# Fitting a nanobody to ErpA, side chain by side chain

ErpA is a bacterial iron-sulfur cluster insertion protein. Our target is the version from Baumannia cicadellinicola subsp. Homalodisca coagulata, and our binder is a nanobody, a single antibody domain with three variable loops (CDR1, CDR2 and CDR3) on a supporting framework.

Target sequence: MNEMIRFPLQLTDSAINRIKTLIAEEANPHLKFRVYITGGGCSGLQYGFTFDDKVNEEDIAIEKQGVVLIVDPISLQYLLGGLVDYSEGLKGSRFFIINPNVQTTCSCGSSFSMT

Starting nanobody sequence: DVQLVESGGGLVQPGGSLRLSCAASGRTFSLKVMGWFRQAPGKEREFIGAILLRPNLPYYALSEKGRFTISRDNSKNTLYLQMNSLRPEDTAVYYCAAKSRTDFSESDEDDYWGQGTLVTVSS

A model of the two together, with the target as the first chain:
Amino acid sequence: MNEMIRFPLQLTDSAINRIKTLIAEEANPHLKFRVYITGGGCSGLQYGFTFDDKVNEEDIAIEKQGVVLIVDPISLQYLLGGLVDYSEGLKGSRFFIINPNVQTTCSCGSSFSMT
Amino acid sequence: DVQLVESGGGLVQPGGSLRLSCAASGRTFSLKVMGWFRQAPGKEREFIGAILLRPNLPYYALSEKGRFTISRDNSKNTLYLQMNSLRPEDTAVYYCAAKSRTDFSESDEDDYWGQGTLVTVSS
């Protein structure tokens, strides 16, 4: 039986394709895409995106279409039901998160507030 | 190895409430995620929601409208599904499932399943 409990954070095809491209450019096939939350920014909390070849014992991971996304459990609490996307817009290209839990998003889209 | 046993199903009137339990036994220290599914007659199995056992964090399918609550009792290795405002369309066999890993591969076959408990919502 191949049915599986769904992961609480999803990736769009656009994000997956961009992550694959970036990993291929680094010549390190073990790179994983890390999403994290940090303090700062104009709204008090900030999304972070980085590539990492190491997984901590408590990290949560999803493999989808050959891409591994990793997130620490503290950060994941802020990201439940979220969607990681990649935009190629007039303001440049970036990763961002569509997050149903946020109350305020900075005009740049990279910081947020839960209240 | 892990065994999952659901209980608490039965007949309930529309608008009623029911709490399902899923008791886990065996090598339960290895479990990382537990979840609930249901399968109505003639339908595909439907994901309801799950809980990350550490840090004890529940989450739900996007279609879930807040009538169901997932929780667990760490001391008893028991997962709960509290169902409120039940409707006839909630009639289904409810299944408990578990994973021993935190990597969610689409090709992963490590999940454990219970045998299911029948919930019937009928006036």
């Amino acid at each position: 039986m191949n049915e599986m409990i769904r992961f609480p954070l999803q990736l769009t095809d656009s994000a997956i394709n961009r992550i694959k491209t970036l990993i291929a450019e680094e010549a390190n096939p073990h790179l994983k895409f890390r999403v994290y939350i940090t303090g700062g920014g104009c709204s008090g909390l900030q999304y972070g995106f980085t590539f990492d070849d190491k997984v901590n014992e408590e990290d949560i991971a999803i493999e989808k279409q050959g891409v591994v996304l990793i997130v620490d459990p503290i950060s994941l609490q802020y990201l439940l039901g979220g969607l990681v996307d990649y935009s190629e817009g007039l303001k440049g290209s970036r990763f961002f998160i569509i997050n149903p839990n946020v109350q305020t998003t900075c005009s740049c889209g990279s910081s947020f507030s839960m209240t | 190895d892990v065994q999952l046993v659901e209980s608490g199903g039965g007949l309930v009137q529309p608008g009623g409430s029911l709490r399902l339990s899923c008791a886990a036994s065996g090598r339960t220290f290895s479990l990382k995620v537990m979840g609930w599914f249901r399968q109505a007659p003639g339908k595909e199995r439907e994901f309801i929601g799950a809980i990350l056992l550490r840090p004890n964090l529940p989450y739900y399918a996007l279609s879930e409208k807040g009538r169901f609550t997932i929780s667990r009792d760490n001391s008893k290795n028991t997962l709960y599904l509290q169902m409120n405002s039940l409707r006839p369309e909630d009639t289904a066999v409810y299944y408990c499932a578990a994973k021993s890993r935190t990597d969610f591969s689409e090709s992963d076959e490590d999940d454990y399943w219970g045998q299911g408990t029948l919930v019937t919502v009928s006036s």

The site on ErpA brings together a loop near the N-terminus (Met4 to Pro8), an acidic loop (Glu57 to Asp59) leading into a strand (Ile60 to Lys64), and a helix carrying Pro73, Leu76 and Gln77, with Leu80 just beyond it.

Each round makes one or more changes to the current lead, meaning the best nanobody so far, and is judged against that lead. Nanobody positions are counted along the chain, without an antibody numbering scheme. All structures and outcomes here are predictions from a structural model, plausible but not verified by experiment.

## Round 1: p.Pro55Ile

The change p.Pro55Ile, in CDR2, ranks about the same as the starting design. The original proline rests against Pro73 in the ErpA helix, and isoleucine does likewise. Both offer a nonpolar surface to that ring, which may be why they are interchangeable here. The starting design remains the lead.

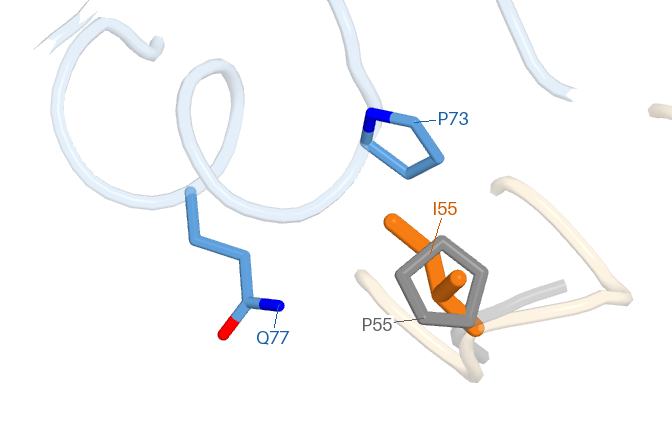
The p.Pro55Ile change, with the old side chain in gray, the new one in orange, and ErpA Pro73 and Gln77 in blue. In every panel, a dashed line is a polar contact in that particular model; the text goes by what most predictions agree on, which may be fewer bonds.

## Round 2: p.Leu52Phe

With p.Leu52Phe, also in CDR2, the ranking is essentially unchanged. Leucine only grazes ErpA Leu76, whereas the larger phenylalanine reaches a hydrophobic patch formed by ErpA Pro8, Ile60 and Leu76.

However, the nanobody shifts on the target. Its Lys32 gains a salt bridge to ErpA Glu58, while its Tyr59 loses a hydrogen bond to the backbone of ErpA Arg6. Gains and losses may cancel, and the change is not kept.

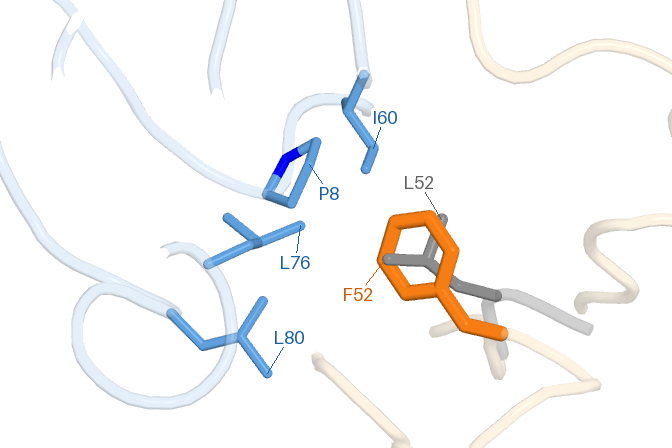
The p.Leu52Phe change beside ErpA Pro8, Ile60, Leu76 and Leu80.

## Round 3: p.Asp103Ile and p.Asp108Trp

Two CDR3 changes, p.Asp103Ile and p.Asp108Trp, are together neither favored nor disfavored by the calculation. Isoleucine at 103 skims ErpA Ala61, as aspartate does. Position 108 goes from having no stable partner to brushing ErpA Met4. Hydrophobic side chains generally pay off when they are buried, and neither of these finds much target surface to cover. The lead stays as it is.

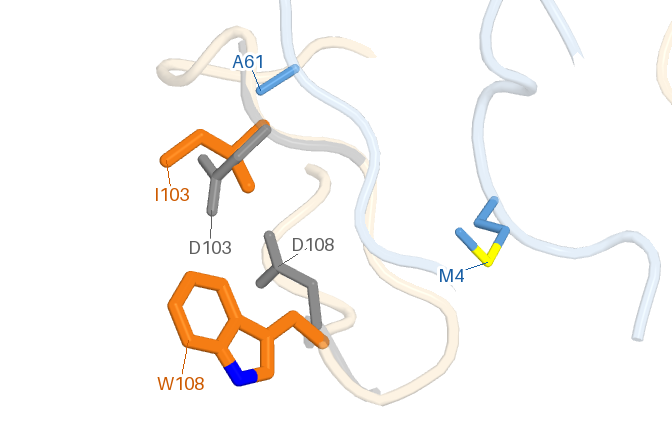
The p.Asp103Ile and p.Asp108Trp changes with ErpA Met4 and Ala61.

## Round 4: p.Pro55Asn

The p.Pro55Asn variant ranks far worse and is dropped. The model can no longer place the nanobody reliably, so there are no new contacts to interpret. Since proline and isoleucine both sit comfortably against ErpA Pro73, a reasonable inference is that this spot suits a nonpolar side chain and offers little to asparagine's polar amide.

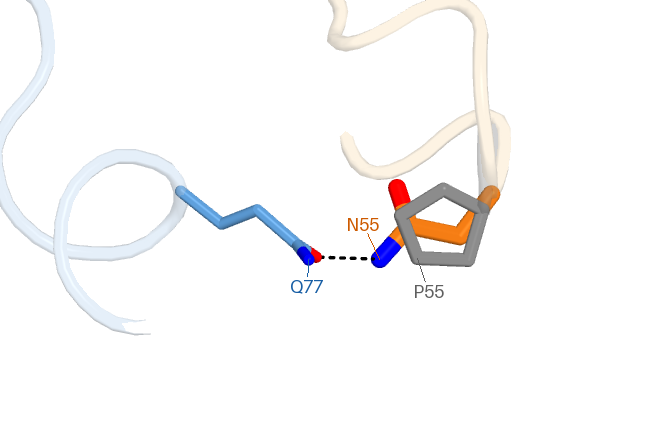
The p.Pro55Asn change near ErpA Gln77, with the old binder overlaid on the new pose.

## Round 5: p.Leu52Phe, p.Pro55Ile and p.Ser105Gly

Combining p.Leu52Phe, p.Pro55Ile and p.Ser105Gly leaves the design about level with the current lead. The nanobody's Phe52 spreads across ErpA Phe7, Pro8, Ile60 and Leu76, and its Ile55 preserves the contact with ErpA Pro73. In CDR3, glycine at 105 is as marginal as serine, lightly touching ErpA Met4 and Glu63. Broader contact does not automatically lift a design, and this set is not carried forward.

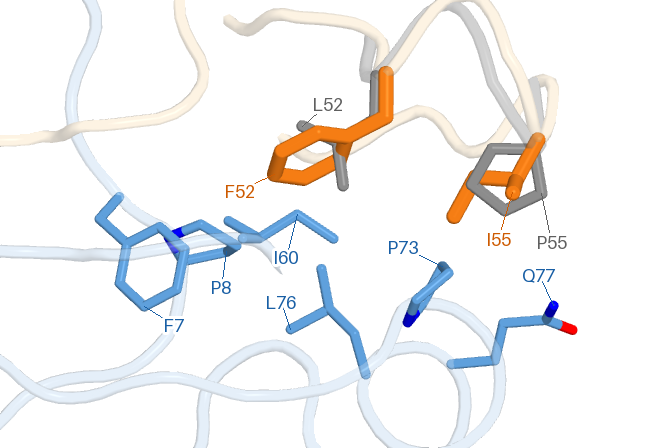
The p.Leu52Phe and p.Pro55Ile changes among ErpA Phe7, Pro8, Ile60, Pro73, Leu76 and Gln77.

## Round 6: p.Pro55Ile, p.Asp103Tyr and p.Ser105Gly

The variant carrying p.Pro55Ile, p.Asp103Tyr and p.Ser105Gly is predicted to bind more tightly, and it becomes the current lead.

The clearest difference is at nanobody position 103. Aspartate hardly reaches ErpA Ala61, but tyrosine lies against Ala61 and Glu63 on the target strand and hydrogen bonds to Glu63. A neutral ring with a hydroxyl donor is plausibly a better neighbor for glutamate than another negative charge.

Meanwhile, the nanobody's Ile55 still meets ErpA Pro73, its Gly105 stays peripheral, and its Arg54 gains contact with ErpA Glu58. Tyrosine is the likeliest contributor, given that the other two changes also appear in round 5, but no variant isolates it.

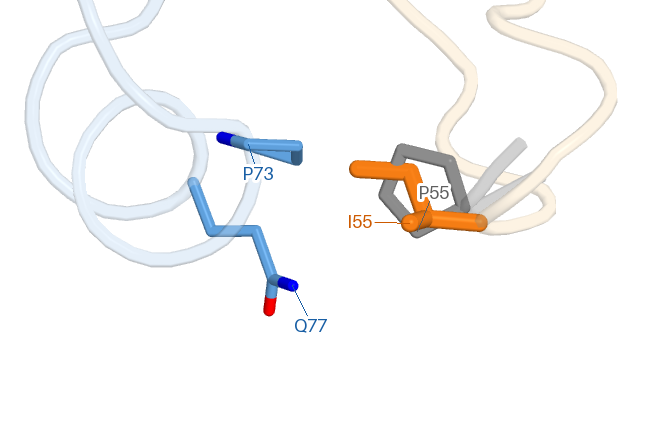
The p.Pro55Ile change alongside ErpA Pro73 and Gln77.

## Round 7: p.Glu106Asn

Adding p.Glu106Asn to the new lead makes little difference to its rank. The CDR3 glutamate leans on ErpA Lys64, while the shorter, neutral asparagine gives that up and only brushes ErpA Met4. The nanobody's Phe104 also loses contact with ErpA Ile62. The glutamate and lysine pairing therefore looks dispensable, despite the complementary charges. The lead retains Glu106.

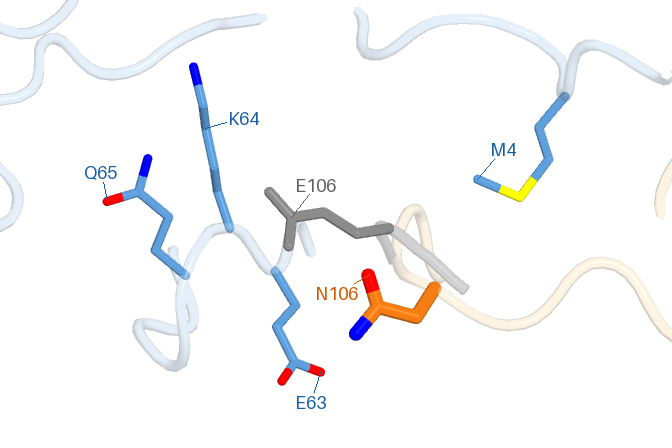
The p.Glu106Asn change with ErpA Met4, Glu63, Lys64 and Gln65.

## Round 8: p.Val33Tyr, p.Tyr59Met and p.Tyr103Leu

Together, p.Val33Tyr, p.Tyr59Met and p.Tyr103Leu are strongly disfavored by the calculation, and none is kept. No dependable arrangement of the complex emerges, so we can only consider what the lead gives up.

Val33 in CDR1 touches ErpA Ile5. Tyr59 in CDR2 lies against ErpA Pro8 and Leu80 and hydrogen bonds to the target backbone at Arg6, while Tyr103 in CDR3 bonds to ErpA Glu63. Methionine and leucine cannot replace those hydroxyl bonds, and a tyrosine at 33 may be too bulky. Any of these could be responsible.

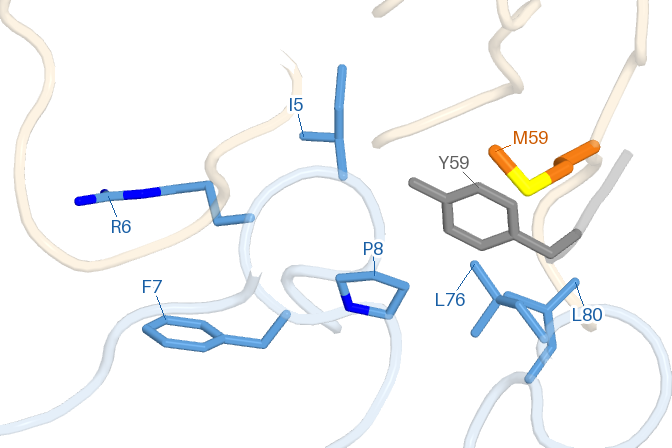
The p.Tyr59Met change with ErpA Ile5 to Pro8, Leu76 and Leu80.

## Round 9: p.Thr102Met

For p.Thr102Met, in CDR3, predicted binding is about the same. Methionine loses threonine's hydrogen bond to the backbone of ErpA Asp59, but it keeps the contact with ErpA Ile60 and the backbone-to-backbone bond with ErpA Ala61. Main-chain pairing needs no particular side chain, which may explain the tolerance. New contacts elsewhere, such as nanobody Tyr59 with ErpA Phe7, could also compensate. Threonine stays in the lead.

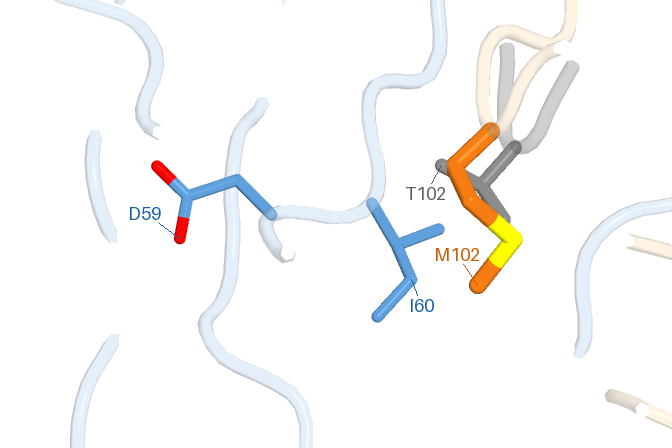
The p.Thr102Met change next to ErpA Asp59 and Ile60.

## Round 10: p.Arg54Tyr, p.Ala98Trp and p.Phe104Ile

With p.Arg54Tyr, p.Ala98Trp and p.Phe104Ile, the design ranks far worse and is set aside. Its position on ErpA is too uncertain to read.

In the lead, Phe104 of CDR3 nestles among ErpA Ile5, Arg6, Phe7, Ile60 and Ile62, and its backbone pairs with ErpA Ala61 and Glu63. The smaller isoleucine may fill that space poorly. Replacing the nanobody's Arg54 also removes the charge behind a salt bridge to ErpA Glu58, and tryptophan adds considerable bulk where alanine just grazes ErpA Ile5. This round cannot separate the three effects.

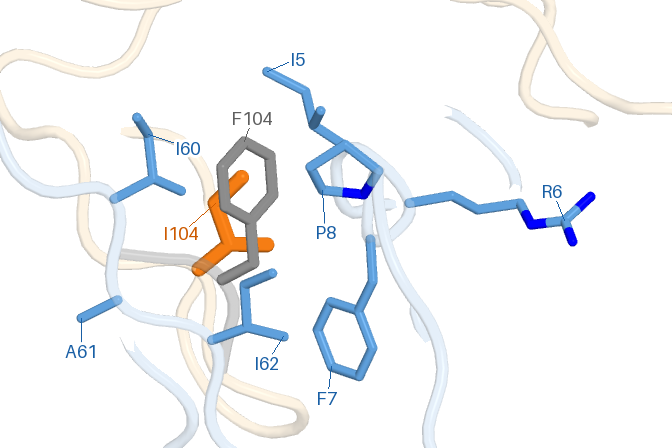
The p.Phe104Ile change amid ErpA Ile5 to Pro8 and Ile60 to Ile62.

## Round 11: p.Leu52Phe and p.Ser107Asn

The pair p.Leu52Phe and p.Ser107Asn ranks slightly better, so both enter the current lead. Phenylalanine at 52 engages ErpA Pro8, Ile60 and Leu76, where leucine only skims the latter two. Position 107, in CDR3, has no lasting target contact before or after. Elsewhere, nanobody Val33 parts from ErpA Ile5, and nanobody Phe37 from ErpA Glu3.

Fuller coverage of the hydrophobic patch is a tempting explanation. Yet the same phenylalanine brings no gain in rounds 2 and 5, so any benefit seems to depend on the surrounding sequence, and the asparagine may contribute.

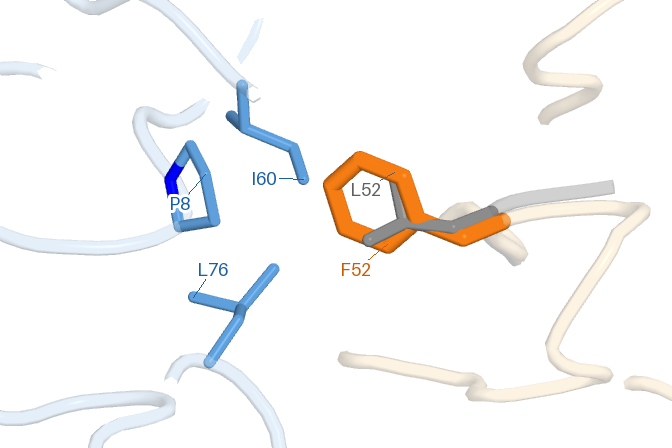
The p.Leu52Phe change facing ErpA Pro8, Ile60 and Leu76.

## Round 12: p.Asp110Tyr

The single change p.Asp110Tyr is favored by the calculation and joins the lead. Neither aspartate nor tyrosine makes a persistent contact with ErpA from this CDR3 position, so the contacts do not explain the gain. Removing a negative charge might help against a partly acidic site, or the ring might support the loop's shape, but both ideas are conjecture.

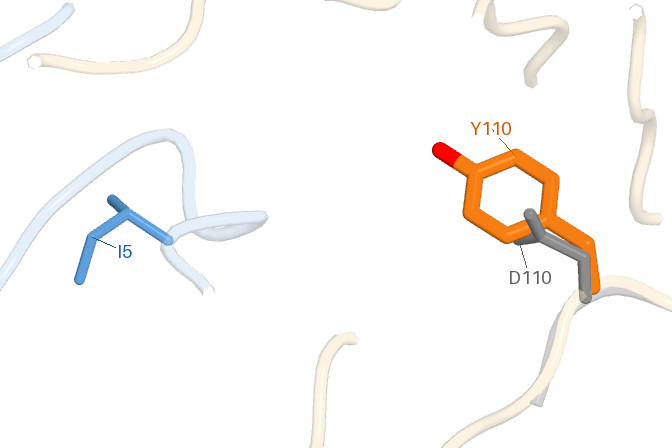
The p.Asp110Tyr change, shown with ErpA Ile5.

## Round 13: p.Thr102Asn and p.Tyr103Asp

A nanobody with p.Thr102Asn and p.Tyr103Asp is predicted to bind much more weakly, and the lead stands. Asparagine at 102 preserves the contact with ErpA Ile60 and the backbone pairing with ErpA Ala61, while its side-chain hydrogen bond moves along the target backbone from Asp59 to Glu58.

Aspartate at 103 touches ErpA Ala61 but loses both the packing and the hydrogen bond that tyrosine makes with ErpA Glu63. That loss, perhaps with repulsion between the two acids, seems the likelier cause, though the changes are tested together.

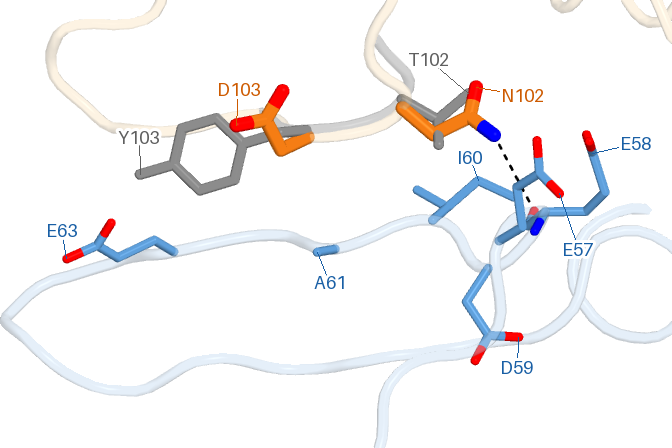
The p.Thr102Asn and p.Tyr103Asp changes along ErpA Glu57 to Ala61 and Glu63.

## Round 14: p.Ile55Pro, p.Thr102Phe and p.Tyr103Asp

The combination of p.Ile55Pro, p.Thr102Phe and p.Tyr103Asp is heavily disfavored and is not adopted. The model finds no convincing way to seat this variant. Proline at 55 is the weakest suspect, since it ties with isoleucine in round 1. Phenylalanine at 102 cannot make threonine's bond to the backbone of ErpA Asp59 and may crowd the strand, while aspartate at 103 again removes the tyrosine that partners ErpA Glu63.

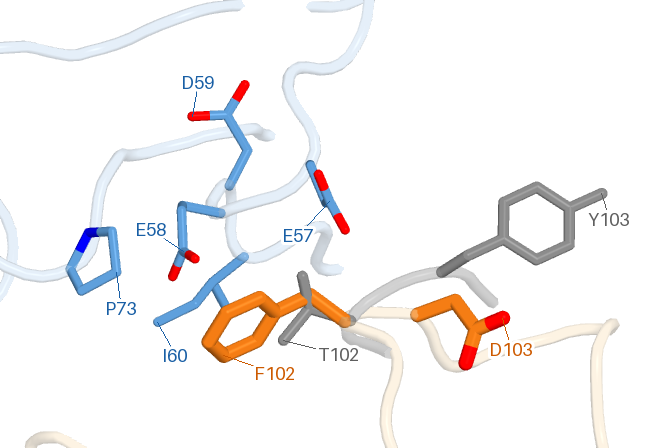
The p.Thr102Phe and p.Tyr103Asp changes with ErpA Glu57 to Ile60 and Pro73, with the old binder overlaid on the new pose.

## Round 15: p.Tyr103Asp, p.Glu109Asp and p.Asp111Ala

Three CDR3 changes, p.Tyr103Asp, p.Glu109Asp and p.Asp111Ala, give a design that ranks far worse and is discarded. Position 103 loses its hold on ErpA Glu63 and is left grazing ErpA Ala61. Position 109 gives up only a faint contact with ErpA Arg6, and position 111 has no steady partner in either form. Rounds 13 to 15 share both p.Tyr103Asp and a steep drop, which implicates that change, although it is never made alone.

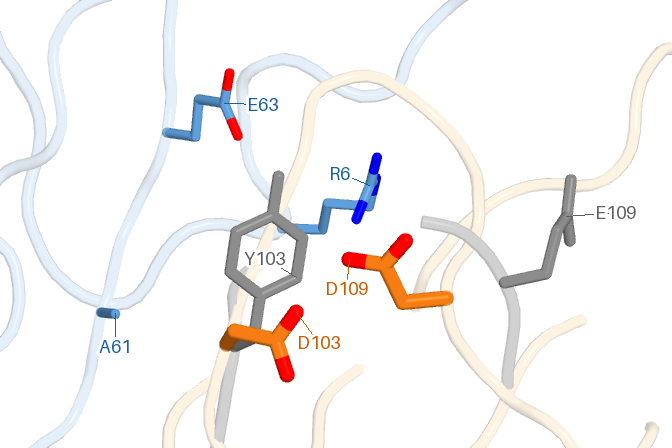
The p.Tyr103Asp and p.Glu109Asp changes with ErpA Arg6, Ala61 and Glu63.

## The final design

The best design overall is the lead from round 12, carrying p.Leu52Phe, p.Pro55Ile, p.Asp103Tyr, p.Ser105Gly, p.Ser107Asn and p.Asp110Tyr. It ranks far better than the start, and its interface is predicted with moderate confidence.

Final nanobody sequence: DVQLVESGGGLVQPGGSLRLSCAASGRTFSLKVMGWFRQAPGKEREFIGAIFLRINLPYYALSEKGRFTISRDNSKNTLYLQMNSLRPEDTAVYYCAAKSRTYFGENDEYDYWGQGTLVTVSS

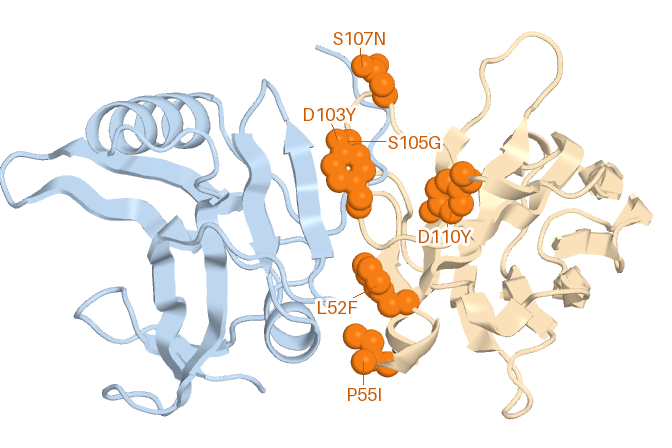
The final complex, with ErpA in pale blue, the nanobody in pale orange, and side chains that differ from the start as orange spheres.

## What ErpA wants from a binder

The predictions favor a CDR3 that pairs with the ErpA strand through the backbones of nanobody positions 102 and 104. Threonine or methionine serves at 102. The best designs have tyrosine at 103, bonding to ErpA Glu63, and phenylalanine at 104, against ErpA Phe7, Pro8, Ile60 and Ile62. Position 106 tolerates losing its charge, and tyrosine is preferred to aspartate at 110 for reasons that remain unclear.

In CDR2, the favored surface is mostly nonpolar: leucine or phenylalanine at 52, proline or isoleucine at 55, and leucine at 57 along the target helix. The nanobody's Arg54 adds a salt bridge to ErpA Glu58, and its Tyr59 bonds to the backbone of ErpA Arg6. Framework residues Phe37, Phe47 and Leu62 meet the target's N-terminal loop.

The calculations argue against asparagine at 55 and against going back to aspartate at 103. They also suggest caution in replacing the nanobody's Arg54, Tyr59 or Phe104, or putting large rings at 33, 98 or 102, although that evidence comes only from combined changes.